Scientist: The target is molybdopterin converting factor subunit 1 from an unclassified Candidatus Bathyarchaeota.

Target sequence: MKVKVRYYASFRDVTGKQEEWLDVPEGTTVQGIREHVRGLYESIARREQVLVAVNGAFPALDRVIEEGDDVAFFPPVSGG

Starting binder: HLSREELERLLDSLIGQGDLDALEKLKELAGDPNISEADRKLVGSALIKFFPRVDEARFQGKPADNAEEIMEKALKIMQEYASKVQ

The predicted pose of the binder on its target:
Amino acid sequence: MKVKVRYYASFRDVTGKQEEWLDVPEGTTVQGIREHVRGLYESIARREQVLVAVNGAFPALDRVIEEGDDVAFFPPVSGG
Amino acid sequence: HLSREELERLLDSLIGQGDLDALEKLKELAGDPNISEADRKLVGSALIKFFPRVDEARFQGKPADNAEEIMEKALKIMQEYASKVQ
């Protein structure tokens, strides 16, 4: 399935993208999409914490992503 | 004590302000131990909507005077809020 993801703050800078479409397996969870993105970008993979919001909320990590969900990635707050 | 509709209007106004004063109000609402679980979720959603407006203005070359401070504080609040619900 295809899921649109958006990058904010420093993640927008390190990916060079506001958003992109990702092709992920059916049944992929919030944690699953987070790990998928960490696999795409080494600069994100090095972060211990990555905040993921879905449809304007912070869901449980085991929430299954559905087609049409608005997924947003925010960097951790730690300075540098 | 605000109704759901009154709270939603307040949150929309704060998102539109997009400044430190609005963010401090959002932080006060998010940290209020007496709000209902439903109202707490609305405030969390408002924080998620607040951040992109500041980030987009910064990206388009029209940042608020202290946009970097606003964004850093907003991320801190969002991270604390997410840890409580995740």

Colleague: All structures and binding outcomes here are computed predictions, with nothing measured in an assay.

Scientist: What does P52->V, in the binder's third helix, do?

Colleague: It is predicted to boost binding, so this mutant becomes the reference. Proline rests against target Y8, while valine reaches both Y8 and F74. A branched hydrophobic side chain probably suits that aromatic pair, and valine is also easier to accommodate within a helix.

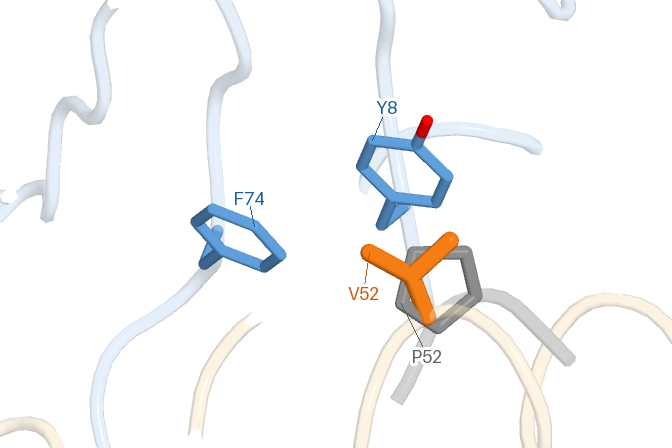
P52->V beside target Y8 and F74, with the old side chain gray, the new one orange and target residues blue. Here and below, any dashes link polar atoms that lie close in one sampled model; the description keeps to bonds found in a majority of the models.

Scientist: And E72->R, in the fourth helix?

Colleague: Predicted binding is unchanged, and the reference stays. Glutamate only grazes the target's tail at V77, S78 and G79, and arginine grazes V77. Charge seems to matter little there.

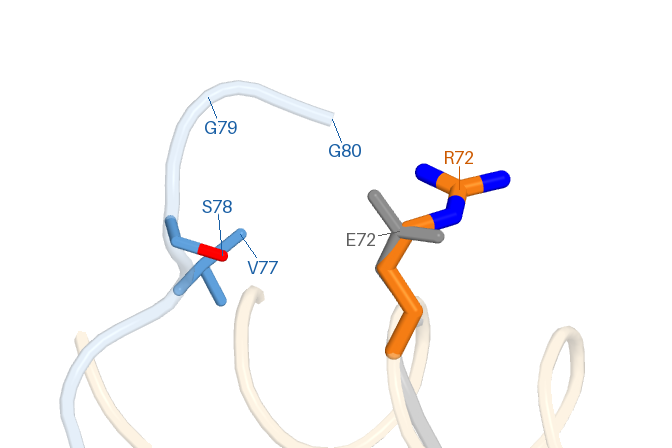
E72->R near target V77, S78, G79 and G80.

Scientist: How about D55->F with E72->L?

Colleague: Predicted binding is sharply reduced. In the reference, D55 on the third helix hydrogen-bonds to the backbone of target A9 and forms a salt bridge with target R12. Phenylalanine's side chain can do neither, but the mutant cannot be placed reliably, so its contacts are unknown.

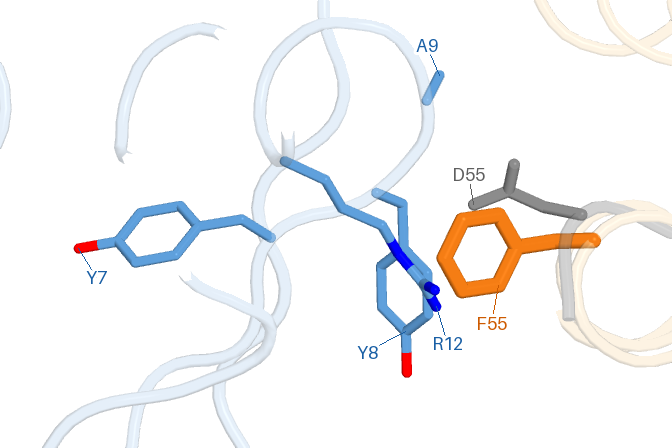
D55->F laid onto the reference pose, with target Y7, Y8, A9 and R12.

Scientist: What about V52->A, D55->E and Q79->M together?

Colleague: That mutant underperforms badly in silico. Alanine keeps target Y8 but loses F74. Glutamate keeps the bond to target A9 and meets Y8, but loses the salt bridge. On the fourth helix, methionine trades glutamine's hydrogen bonds to target Q49 and the V77 backbone for nonpolar contact with P76 and V77. Any of these could contribute.

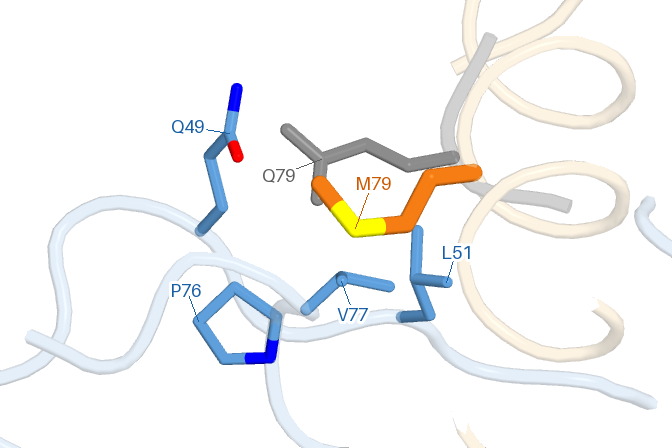
Q79->M among target Q49, L51, P76 and V77.

Scientist: Suppose we combine S45->Q and V52->Y?

Colleague: The pair is predicted to diminish binding. Serine, on the third helix, hydrogen-bonds to the backbone of target G56, whereas glutamine merely leans against that residue. Tyrosine touches target Y8 but not F74. Both sites may favor compact side chains, though their effects cannot be separated.

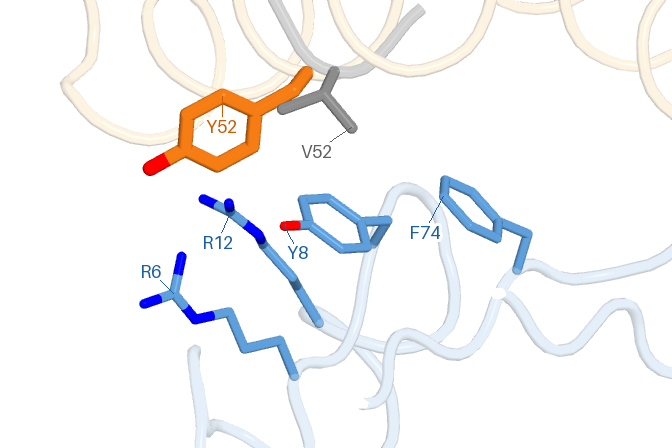
V52->Y with target R6, Y8, R12 and F74.

Scientist: What does E72->L do alone?

Colleague: It leaves predicted binding about the same, with leucine just brushing target V77. That points to D55->F as the likely problem in the earlier pair.

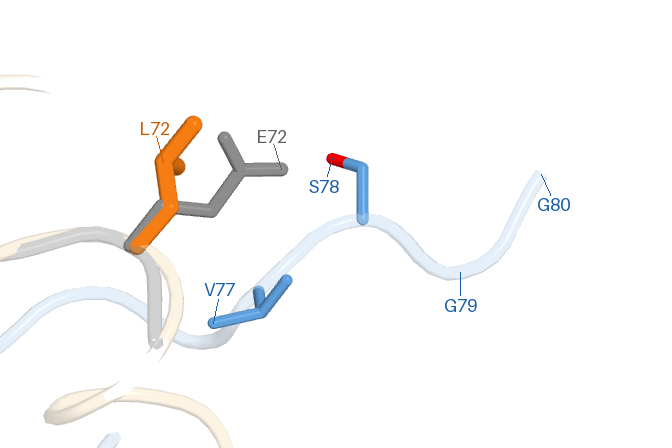
E72->L near target V77, S78, G79 and G80.

Scientist: And D21->E with K84->A?

Colleague: They make no real difference in silico. These positions, in the second and fourth helices, have no lasting contact with the target before or after.

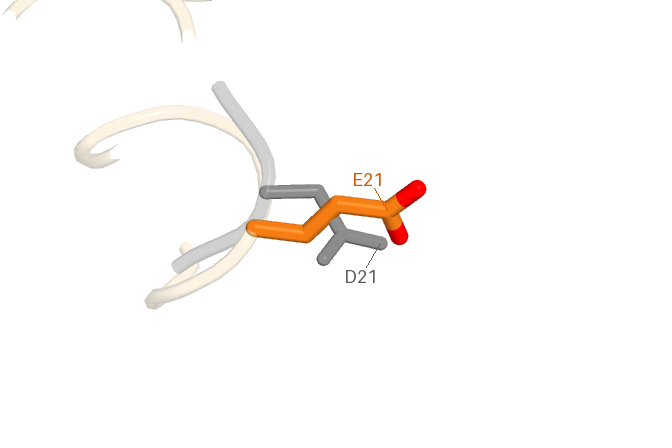
D21->E, with no target residue close enough to be drawn.

Scientist: What happens with F59->H, in the third helix?

Colleague: Predicted binding holds level. Phenylalanine lies against target R12 and Q18, and histidine keeps only R12. Binder D55 also loses its salt bridge, which suggests that this ion pair is not essential.

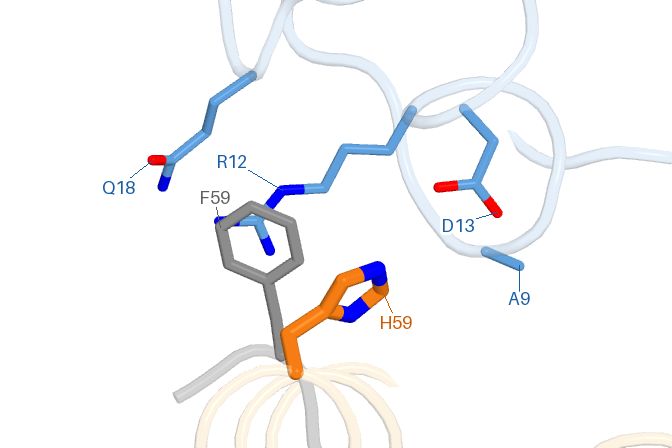
F59->H with target A9, R12, D13 and Q18.

Scientist: How do Y81->F and A82->V fare?

Colleague: They outperform the reference in silico, and both are carried forward. On the fourth helix, Y81 has no steady contact in the outgoing reference, while phenylalanine settles against target F58. A82 already touches target F58, and valine adds L51. Fuller coverage of this hydrophobic patch is a plausible reason, though neither change can take the credit alone.

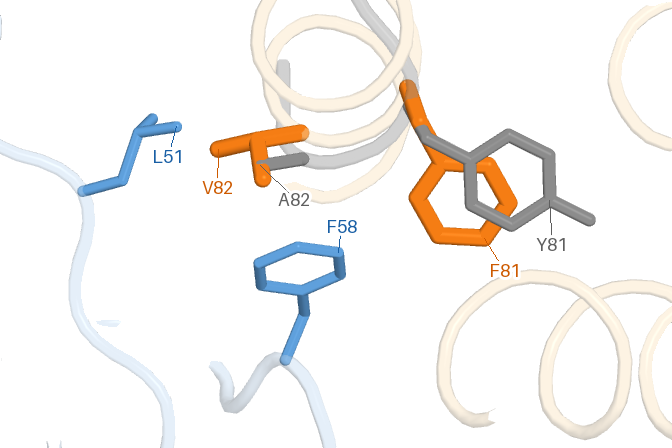
A82->V and Y81->F beside target L51 and F58.

Scientist: What about I48->L, D55->K and Q86->K?

Colleague: Predicted binding drops steeply, and no dependable pose emerges. In the reference, I48 on the third helix sits against target A57 and F58, and the terminal Q86 against target L61. Lysine at 55 would bring a positive charge near target R12. Repulsion is plausible, but the other changes may share the blame.

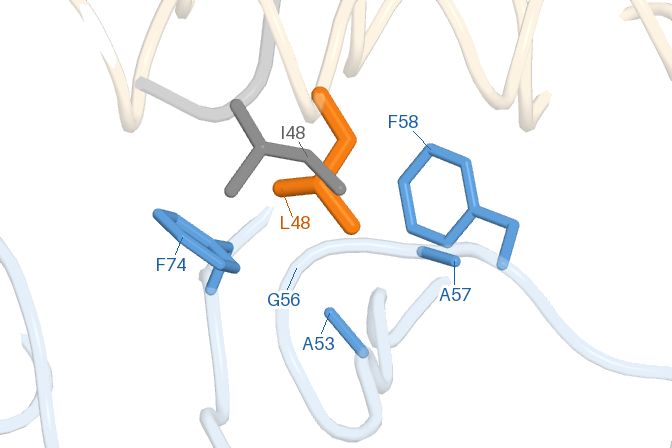
I48->L with target A53, G56, A57, F58 and F74.

Scientist: And F51->L with E56->Q, both in the third helix?

Colleague: This mutant underperforms in silico. Phenylalanine spans target A9 and F74, while leucine keeps only F74, and neighboring binder V52 loses its own contact with F74. Glutamate only skims target Y8 and R12, and glutamine makes no steady contact. I suspect the missing aromatic ring, but it is not tested alone.

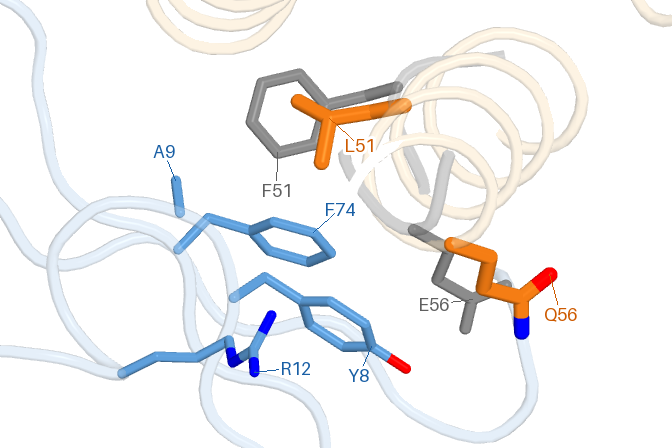
F51->L and E56->Q with target Y8, A9, R12 and F74.

Scientist: Does E72->R behave differently in the current reference?

Colleague: No, predicted binding is again unchanged. Glutamate brushes target V77 and S78, and arginine only V77, so the position remains peripheral.

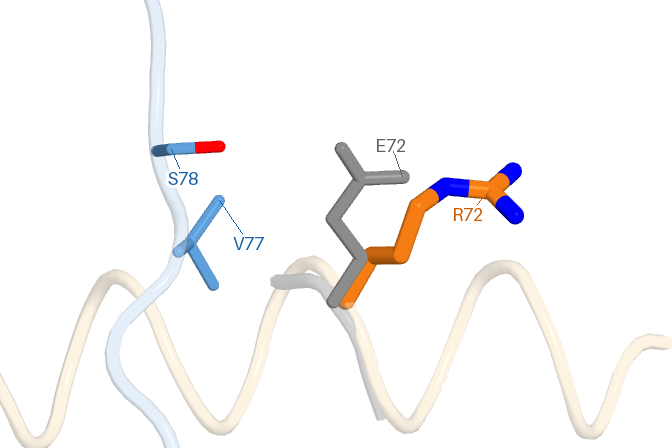
E72->R near target V77 and S78.

Scientist: What comes of G44->Y, V54->H and V82->A?

Colleague: Together they are predicted to diminish binding. In the third helix, position 44 shifts from grazing target F58 to grazing G56, and 54 stays out of contact. Alanine at 82 gives up target L51, and binder F81 slips off target F58. That fits a benefit from valine at 82, without isolating it.

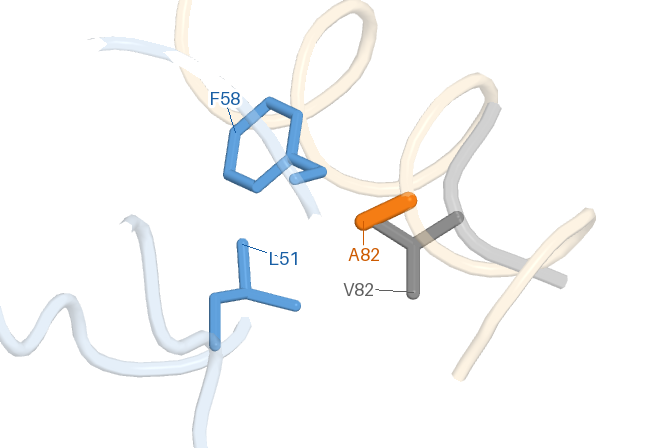
V82->A beside target L51 and F58.

Scientist: And D55->M by itself?

Colleague: Predicted binding is reduced. Methionine lies against target Y8 and R12 but makes neither the salt bridge nor the hydrogen bond to the A9 backbone. Nonpolar contact apparently cannot replace aspartate's polar interactions.

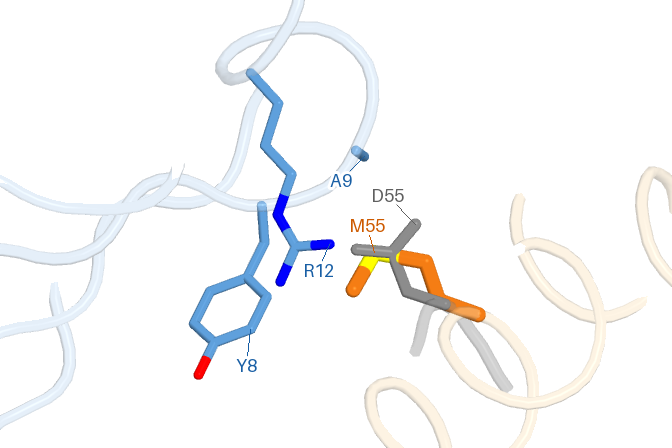
D55->M with target Y8, A9 and R12.

Scientist: How about H1->P, R58->Y and D65->P?

Colleague: Predicted binding is improved, and this mutant becomes the reference. The contacts do not explain it. Loop positions 1 and 65 never engage the target steadily, and 58, in the third helix, loses a faint touch on target A9. Binder F51 and M71 lose A9 too. The prolines might stiffen the binder, but that is a guess.

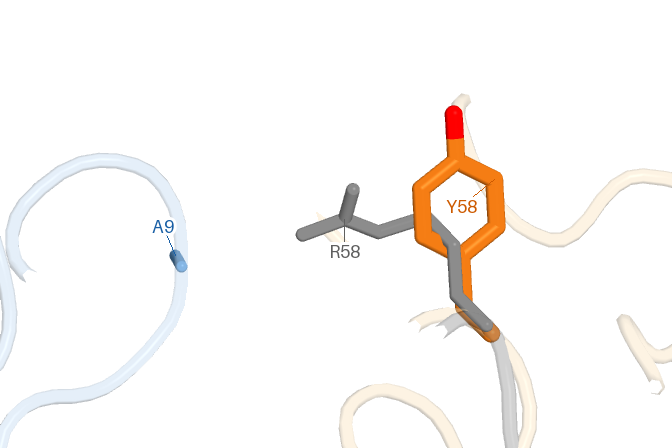
R58->Y near target A9.

Scientist: What does M78->N do, in the fourth helix?

Colleague: It is predicted to diminish binding greatly. Methionine bridges target F58 and F74. The shorter, polar asparagine reaches only F58, and binder F81 loses its hold on that ring. This aromatic surface seems to need a long nonpolar partner.

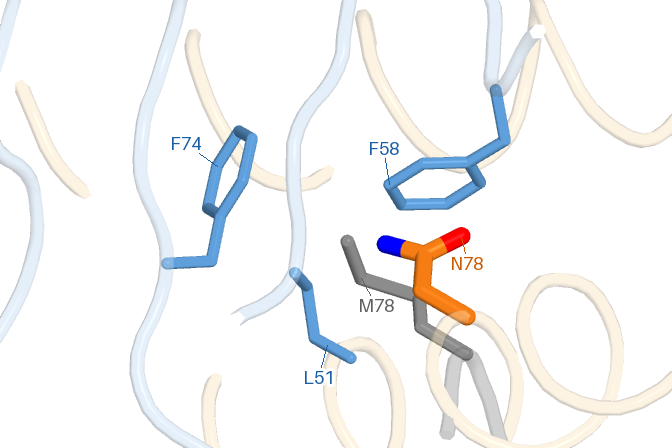
M78->N with target L51, F58 and F74.

Scientist: So which design comes out best?

Colleague: The one carrying H1->P, P52->V, R58->Y, D65->P, Y81->F and A82->V. It far outperforms the starting binder in silico, and its interface is predicted with confidence.

Its sequence: PLSREELERLLDSLIGQGDLDALEKLKELAGDPNISEADRKLVGSALIKFFVRVDEAYFQGKPAPNAEEIMEKALKIMQEFVSKVQ

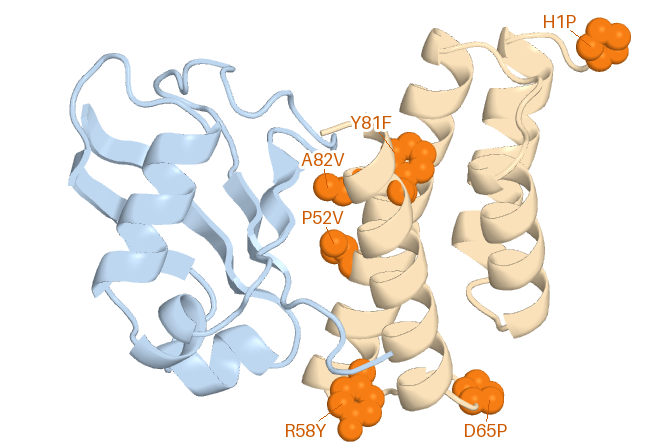
The final complex, with the target pale blue, the binder pale orange and side chains that differ from the start as orange spheres.

Scientist: What does this target want from a binder?

Colleague: The predictions favor hydrophobic coverage of target Y8, L51, F58 and F74 by the binder's third and fourth helices. The clearest evidence is for a compact, branched valine at binder position 52 and a long, nonpolar methionine at 78. Support for I48, aromatic F51, and F81 with V82 comes from combined changes.

Around that core, they favor polar side chains that reach the target's backbone: binder D55 to target A9 and, less certainly, binder S45 to target G56 and binder Q79 to target V77. Binder position 72 tolerates either charge or leucine, and 59 accepts histidine. The predictions argue against a short polar residue at 78 or replacing aspartate at 55, and more tentatively against shrinking 51 or 82, or putting alanine or tyrosine at 52.